# A minibinder against ribosome-binding factor A

The target was ribosome-binding factor A, a bacterial protein that helps the small ribosomal subunit mature.

Target sequence: MKRIDDVVRRVIGEALLDKVADPRIGLVSVTRVEVSPEFDTARVWVTVLGDSVVRERSLAGLRSAAPFLQSEIAKAVRMRRVPRLRFLYDDAVDRGFRVDEALRGLGPETESGETGDGDGGRSDA

Starting design, an 82-residue minibinder: SLEEELERLFPRLQKRLEKGLIRFPDGRPLIFSFEDFPFTEEEFRDFFLFVMRYGLEDGETPEEALQEFERQFIRAAERLQQ

Predicted structure:
Amino acid sequence: MKRIDDVVRRVIGEALLDKVADPRIGLVSVTRVEVSPEFDTARVWVTVLGDSVVRERSLAGLRSAAPFLQSEIAKAVRMRRVPRLRFLYDDAVDRGFRVDEALRGLGPETESGETGDGDGGRSDA
Amino acid sequence: SLEEELERLFPRLQKRLEKGLIRFPDGRPLIFSFEDFPFTEEEFRDFFLFVMRYGLEDGETPEEALQEFERQFIRAAERLQQ
Repeated sequence: MKRIDDVVRRVIGEALLDKVADPRIGLVSVTRVEVSPEFDTARVWVTVLGDSVVRERSLAGLRSAAPFLQSEIAKAVRMRRVPRLRFLYDDAVDRGFRVDEALRGLGPETESGETGDGDGGRSDA
Repeated sequence: SLEEELERLFPRLQKRLEKGLIRFPDGRPLIFSFEDFPFTEEEFRDFFLFVMRYGLEDGETPEEALQEFERQFIRAAERLQQ
């Protein structure tokens, strides 16, 4: 599970360094991979340096490269089947830095002190 | 700490870029200015630090992670300029 996710991540990363030449793909990094339990899909989270235009172009290039990347995965990993890749933008690098500052400025996420439940929860972030 | 080590890595990358120490496969130095690329220094730093964190958490040394990032940067520069 976690092991297969990491292997797929490394295969994609290596291919981006050495084998994928699509000019739409700017400076990207694969941050997280989540292979489904059925091994039929893999969510591939990527961060992309640049504005929304660069981001969308990079994602389009990655999606165009997906069949090639899937064949590279098949060579590297013995899986029941080769997952189809679904590329998702990961803005955690920007949001992690800015979100932390915004949350600190807003204070903790205790919605109401009326419940008496002192541990409070966090809204989805 | 990891955060402090990460923060020291970006100035190291910046110095290497400014001194022309990052090179294309043909040996030419990458001549870098933020004016030549479609991102700000702040965006570049945040991206760099995030990528370095993954490398260090995956067990790479700071040197290995930096070298890999430089290869990624050169590769991307080639693609964007082509």

Every structure and binding effect described here was inferred by computation, and none was observed experimentally.

The starting design met the target mainly through its second and third helices. From helix 2, Phe47 lay against target Leu27, Val28, Thr47, Val48 and Leu49, and Phe50 against target Thr31, Thr47, Ala92 and Val93. Binder Tyr54 hydrogen-bonded to the backbone of target Thr31, and binder Asp58 formed a salt bridge with target Arg9. Helix 3 covered target Leu17 and Leu27, and its Arg79 bonded to the backbone of target Leu16, Ile25 and Gly26.

Each trial edited the best design so far, called the reference, and was compared with it. Edits always refer to the binder.

## Trial 1

F39P+D46A+Q72M was predicted to be strongly deleterious. Loop residue Phe39 had rested on target Leu49, Asp46 in helix 2 had grazed target Val93 and Phe97, and Gln72 in helix 3 had met target Leu17. The variant could not be placed reliably, so its contacts offered no way to assign blame.

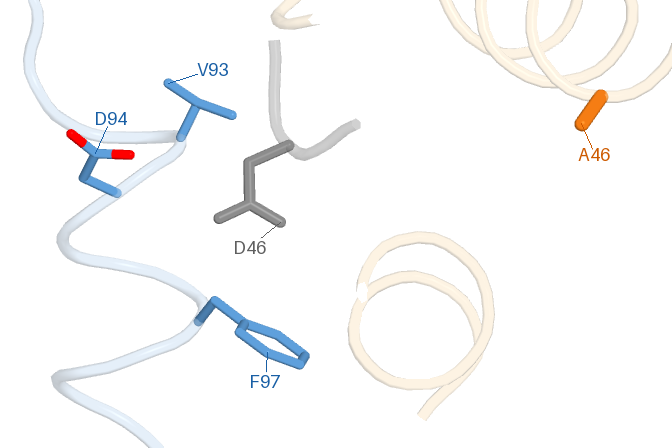
D46A near target Val93, Asp94 and Phe97, with the variant laid onto the earlier pose and the old side chain in gray, the new in orange and target residues in blue. These views use one predicted model apiece and draw its polar contacts as dashes; some don't hold up in repeat predictions, and the text doesn't count them.

## Trial 2

F39I+Y54T+R71I came out far behind in the prediction, with no dependable binding position. The replaced side chains had touched target Leu49, Thr31 and Leu17, respectively. Threonine may have been too short to keep tyrosine's backbone hydrogen bond, but that edit was not tested alone.

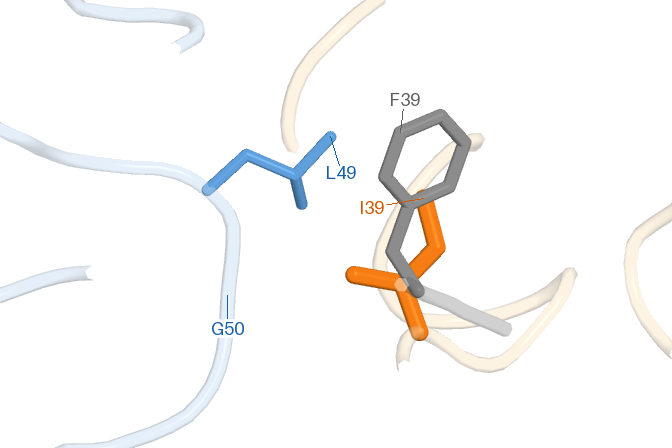
F39I beside target Leu49 and Gly50.

## Trial 3

The predicted effect of F24D was negative. Phe24 sat in a loop without lasting target contact, yet the variant's placement became uncertain. Interface contacts did not explain this; perhaps the ring supported the binder's own fold in a way charged aspartate could not.

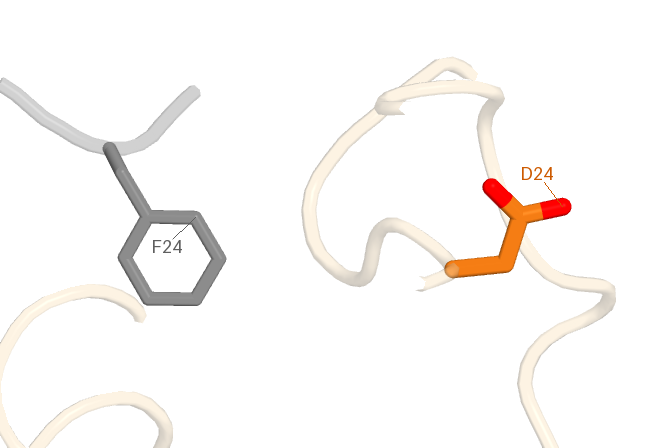
F24D, with the variant laid onto the earlier pose and no target residue near enough to draw.

## Trial 4

F44I+F50R was predicted to bind more weakly. Both rings projected from helix 2, Phe44 onto target Leu49 and Phe50 onto the patch around target Ala92 and Val93. No trustworthy arrangement emerged. Putting a charge against that largely nonpolar patch was a plausible cost, though losing Phe44 could also have mattered.

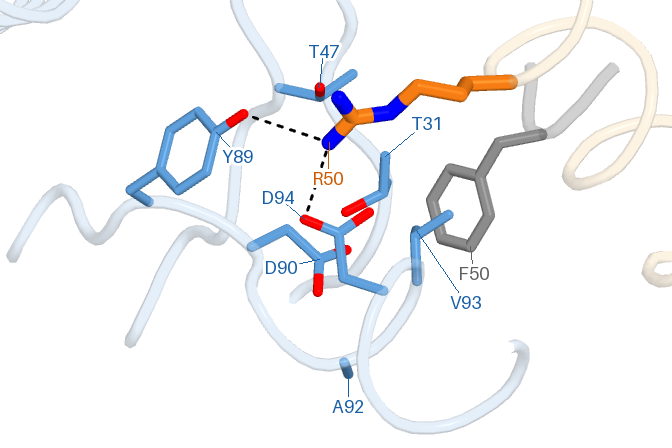
F50R among target residues including Thr31, Thr47, Ala92 and Val93.

## Trial 5

R75M+A76L had a large negative predicted effect and left the binder's position unresolved. In helix 3, Arg75 had brushed target Leu16, Leu17 and Asp18, while Ala76 sat against target Leu27. Leucine might have crowded a space suited to alanine, or methionine might have lacked a useful polar tip.

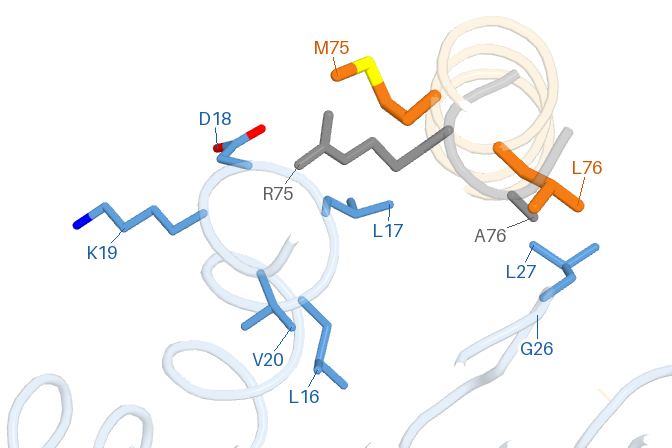
R75M+A76L near target Leu16, Leu17, Asp18 and Leu27.

## Trial 6

F47L+R79E was predicted to bind much more weakly, and no credible complex was obtained. Leucine offered less surface than Phe47 for the patch between target Leu27 and Leu49. Glutamate, unlike Arg79, could not donate side-chain hydrogen bonds to the target backbone. Either loss could have been responsible.

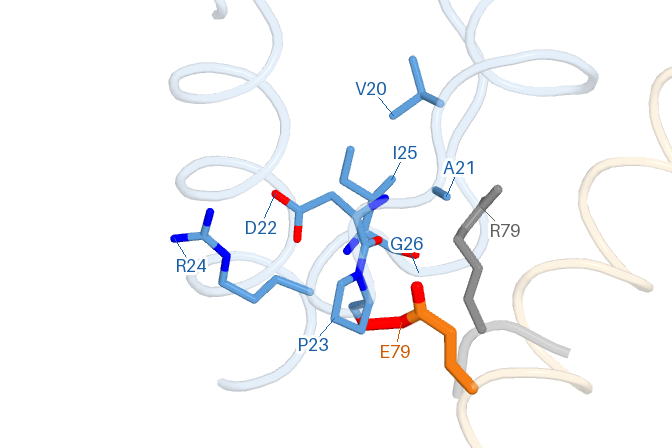
R79E beside the target loop from Val20 to Gly26.

## Trial 7

F73L was predicted to be beneficial and became the reference. Phe73 in helix 3 had only skimmed target Leu27, whereas leucine packed against it. Binder Phe39 also gained contact with target Gly50 and binder Arg79 with target Asp22, while binder Pro38 left target Val54. The smaller, branched side chain probably let the helix settle more snugly.

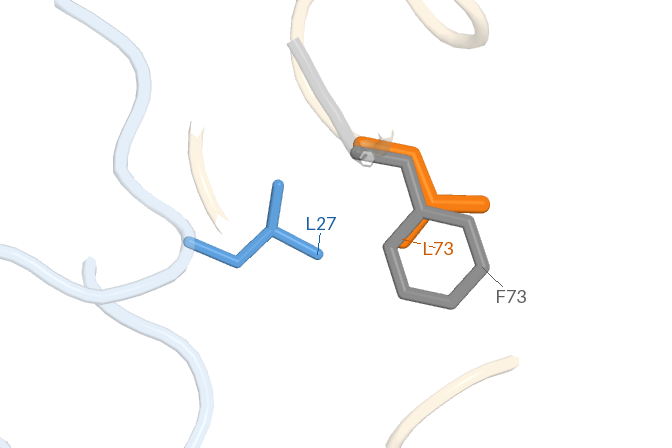
F73L next to target Leu27.

## Trial 8

V51M+R75E fell far behind in the prediction. Val51 in helix 2 had lain at the edge of target Ser29. In the new reference, Arg75 rested on target Leu17 and hydrogen-bonded to the backbone of target Leu17 and Val20. The variant had no reliable placement. Glutamate would lose those bonds and bring negative charge near target Asp18, although the longer methionine might also have interfered.

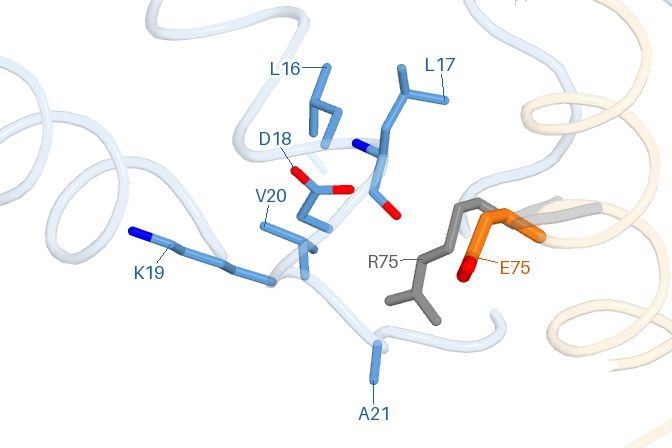
R75E near target Leu17, Asp18 and Val20.

## Trial 9

E57K was predicted to be neutral and was not kept. Neither side chain at this helix 2 position held the target. Nearby, binder Asp58 lost its salt bridge to target Arg9 but also an unfavorable approach to target Asp6. Binder Tyr54 traded packing on target Thr31 for a hydrogen bond with target Arg9, and binder Glu68 reached target Leu17. These shifts may have cancelled out.

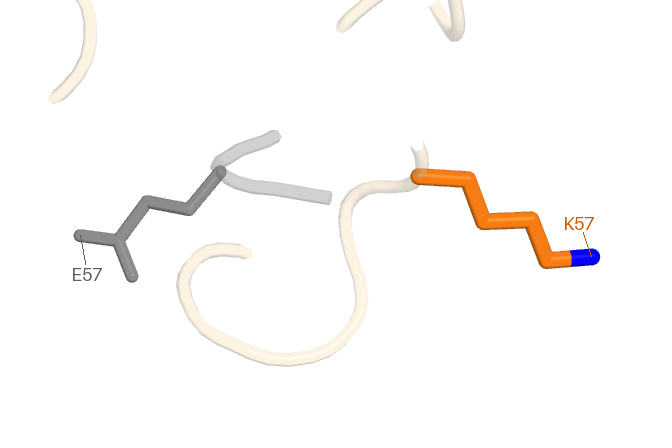
E57K, with the old binder laid onto the new pose and no target residue within drawing range.

## Trial 10

F39P+Q72M came out ahead in the prediction, and both edits were carried forward. Proline gave up the loop's contacts with target Leu49 and Gly50. Methionine kept glutamine's contact with target Leu17 and added target Leu27 and Ser29, suggesting that a flexible nonpolar chain suited the space between the leucines. Binder Phe47 lost target Val28, and binder Asp58 moved away from target Asp6.

Neither edit was isolated. Their outcome here cast suspicion on D46A in trial 1, though that variant also lacked F73L.

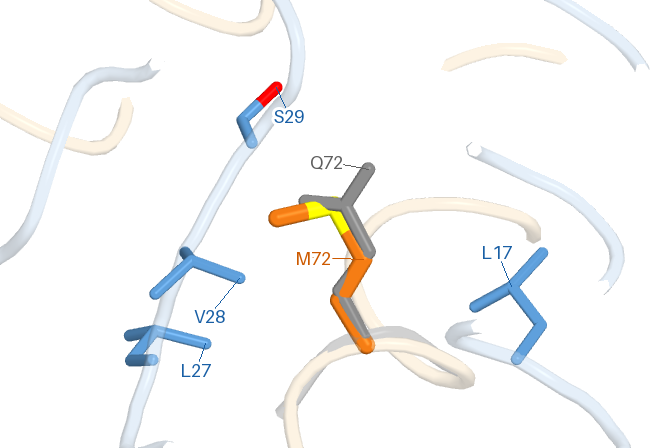
Q72M beside target Leu17, Leu27, Val28 and Ser29.

## Trial 11

M72R was predicted to be deleterious. Arginine kept contact with target Leu17 and hydrogen-bonded to target Ser29, but lost the packing on target Leu27. The salt bridge to target Arg9 passed from binder Asp58 to Glu57. A new hydrogen bond apparently did not repay the lost nonpolar coverage.

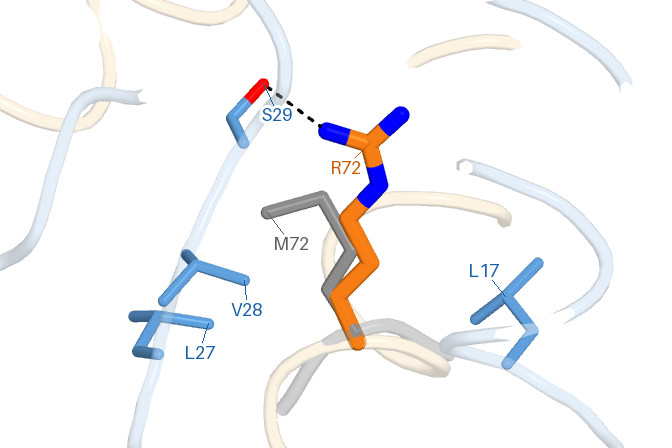
M72R near target Leu17, Leu27 and Ser29.

## Trial 12

For P39L+R71K, the predicted effect was negative. Leucine restored the loop's contact with target Leu49, and lysine in helix 3 stayed on target Leu17 while adding a salt bridge to target Asp18. These apparent gains did not account for the outcome. Proline may have helped by restricting the loop's shape.

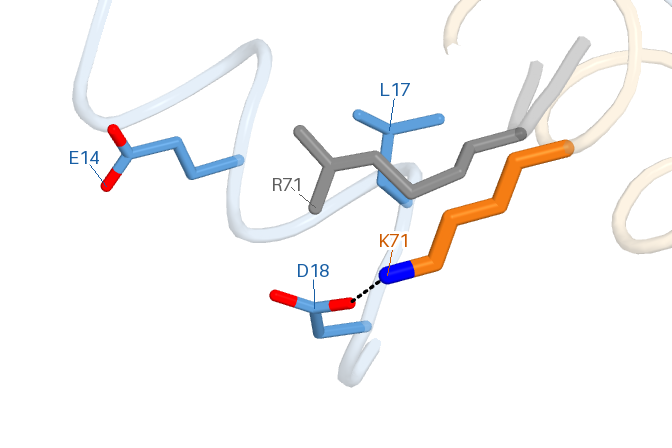
R71K beside target Glu14, Leu17 and Asp18.

## Trial 13

E42A+Y54Q+L80A was predicted to bind more tightly and became the reference. Tyr54 had by then only packed on target Thr31, whereas glutamine hydrogen-bonded to its backbone, a good use for an amide beside a strand. Position 42 in helix 2 stayed clear of the target, and Ala80 in helix 3 dropped a faint contact with target Pro23.

Binder Phe47 regained target Val28 and binder Arg53 reached target Phe97, while binder Val51 left target Ser29. Glutamine offered the most visible explanation, but the credit belonged to the three edits together.

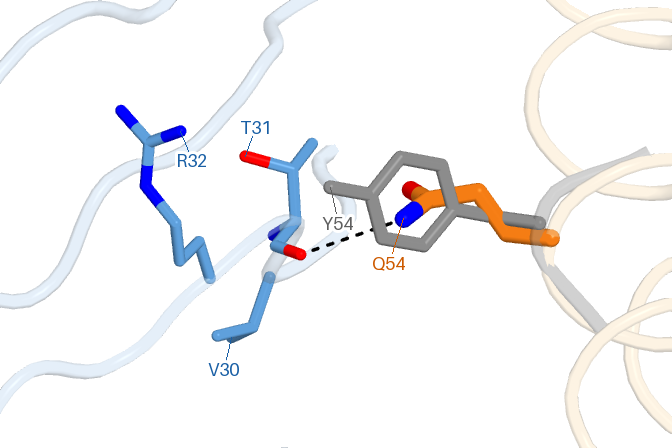
Y54Q alongside target Val30, Thr31 and Arg32.

## Trial 14

L21E+F47Q came out behind in the prediction. Loop position 21 held no target contact before or after. Gln47 stayed on target Leu49 but exchanged the rest of the ring's packing for hydrogen bonds to target Ser29, Thr47 and the Leu27 backbone. Binder Gln54 also reached target Arg9. Polar groups bond with water anyway, so these bonds may have been poor compensation for a buried ring.

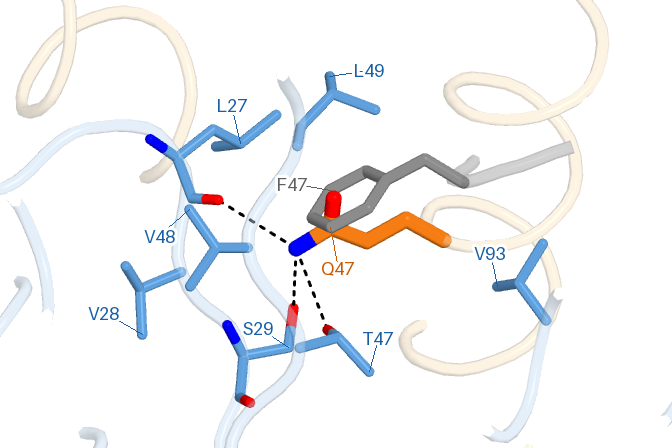
F47Q amid target Leu27, Ser29, Thr47 and Leu49.

## Trial 15

F69L+R75K was predicted to bind more weakly. In helix 3, Leu69 lost a marginal contact with target Leu27. Lys75 still lay on target Leu17 but made neither of arginine's backbone hydrogen bonds, and binder Phe50 lost target Phe97. Positive charge alone seemed insufficient at position 75, although F69L may have contributed.

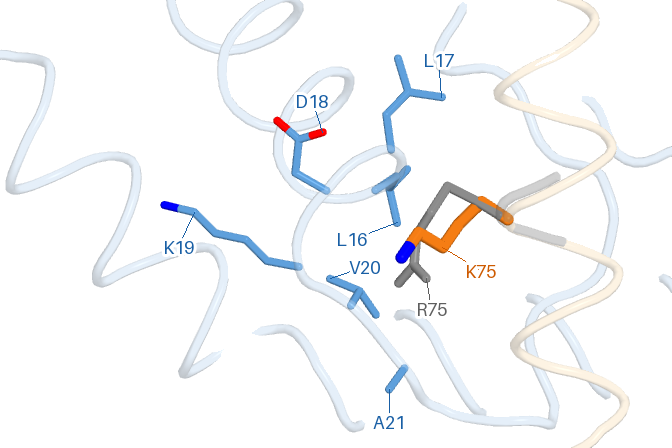
R75K near target Leu17, Asp18 and Val20.

## Trial 16

The prediction for F44Y+R53E+M72I was negative. Tyr44 added target Leu27 to its contact with target Leu49, and binder Ala76 gained target Gly26. However, Glu53 lost target Phe97, and Ile72 reached only target Leu17. Like glutamine and arginine before it, isoleucine did not span both target leucines, one possible reason for the setback.

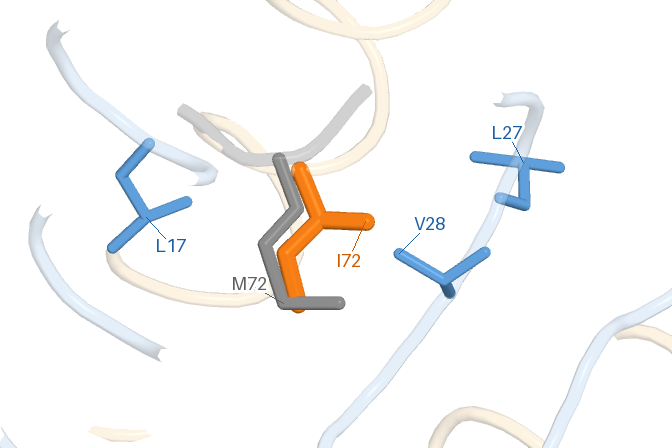
M72I near target Leu17, Leu27 and Val28, with the old binder laid onto the new pose.

## Trial 17

F47Q alone was predicted to be deleterious. Glutamine hydrogen-bonded to target Thr47 and kept target Leu49, but no longer packed on target Leu27, Val28 or Val48. Binder Phe50 and Arg53 also lost target Phe97, and binder Glu68 lost target Leu17. The edit thus carried a cost without L21E, suggesting that the ring helped seat the wider interface.

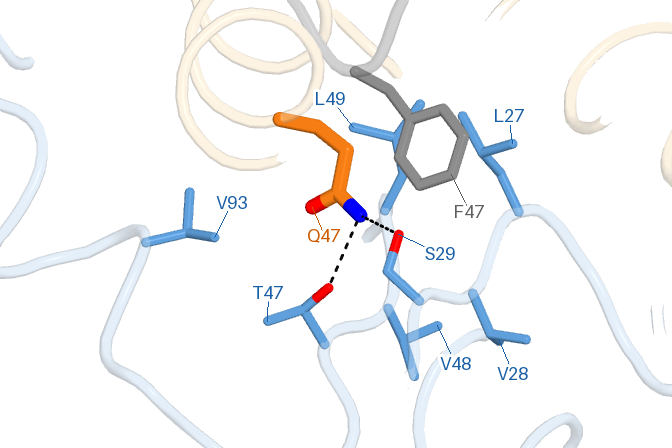
F47Q among target Leu27, Val28, Thr47, Val48 and Leu49.

## Trial 18

D58N+R75L was predicted to be strongly deleterious. Uncharged Asn58 reduced the salt bridge with target Arg9 to a glancing contact, and Leu75 kept its packing on target Leu17 without the backbone bonds. Binder Phe50 and Arg53 lost target Phe97. Binder Arg79 gained target Val20 and Pro23, and binder Ala76 gained target Gly26, apparently too little to offset the two lost polar anchors.

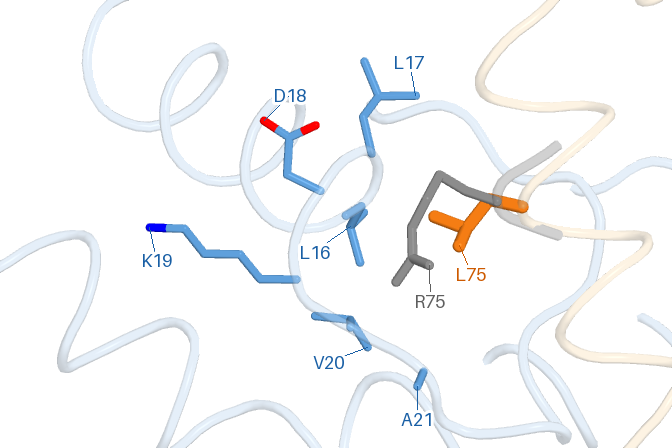
R75L beside target Leu17, Asp18 and Val20.

## Trial 19

R23L+E64Q+Q67A made essentially no difference in the prediction, and the reference stayed. Position 23 in a loop and positions 64 and 67 in helix 3 had no persistent target contact in either design, which probably explained the tolerance. Binder Phe50 lost target Phe97 without evident cost.

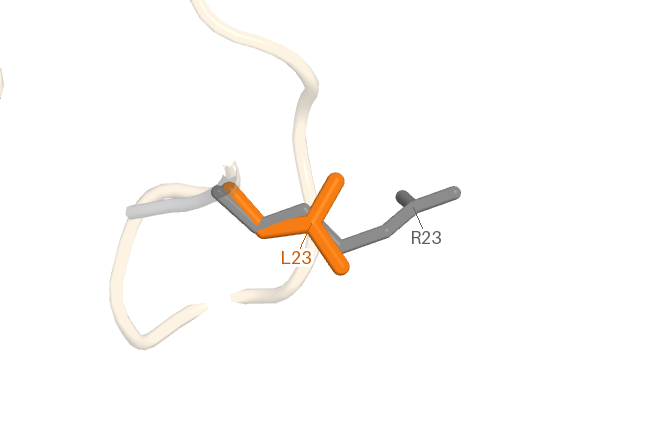
R23L, with no target residue close enough to be shown.

## The resulting design

The best design overall came from trial 13 and carried F39P+E42A+Y54Q+M72-position edit Q72M+F73L+L80A. It was predicted to bind much more tightly than the start, with a confidently modelled interface.

Final sequence: SLEEELERLFPRLQKRLEKGLIRFPDGRPLIFSFEDFPPTEAEFRDFFLFVMRQGLEDGETPEEALQEFERMLIRAAERAQQ

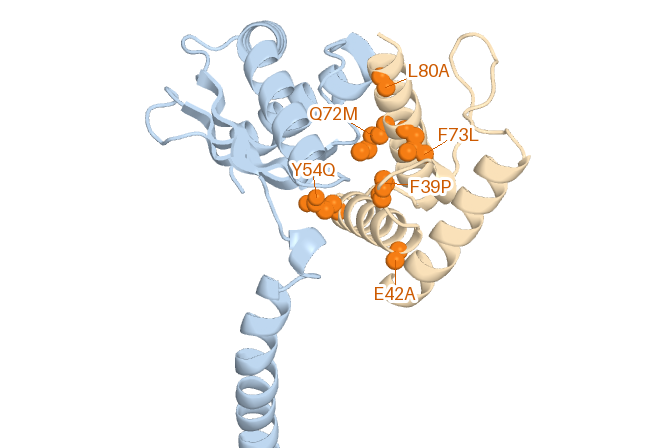
The whole final complex, with the target in pale blue, the binder in pale orange and side chains that differ from the start as orange spheres.

## What this target wants from a binder

The predictions favored nonpolar coverage of target Leu17, Leu27 and Leu49. The best-supported choices were tested singly: an aromatic ring at binder position 47 over glutamine, leucine at 73 over phenylalanine, and methionine at 72 over arginine. Binder Phe44 on target Leu49, Phe50 on the Ala92 and Val93 patch, and small Ala76 on target Leu27 completed this surface, though their roles were never isolated.

Around it, the predictions favored polar groups with specific partners. Binder Arg75 and Arg79 bonded to the target backbone between Leu16 and Gly26, binder Gln54 to the backbone of target Thr31, and binder Asp58 to the charge of target Arg9. Every variant that replaced Arg75 came out behind, always alongside another edit. The best design also kept Pro39 in the loop by target Leu49, and Arg71 by target Leu17 and Asp18.

The predictions argued against trading nonpolar packing for hydrogen bonds at binder positions 47 and 72, and against putting negative charge in place of Arg75 or Arg79. Binder positions 23, 57, 64 and 67 tolerated the edits tried, but F24D showed that a residue away from the target could still matter.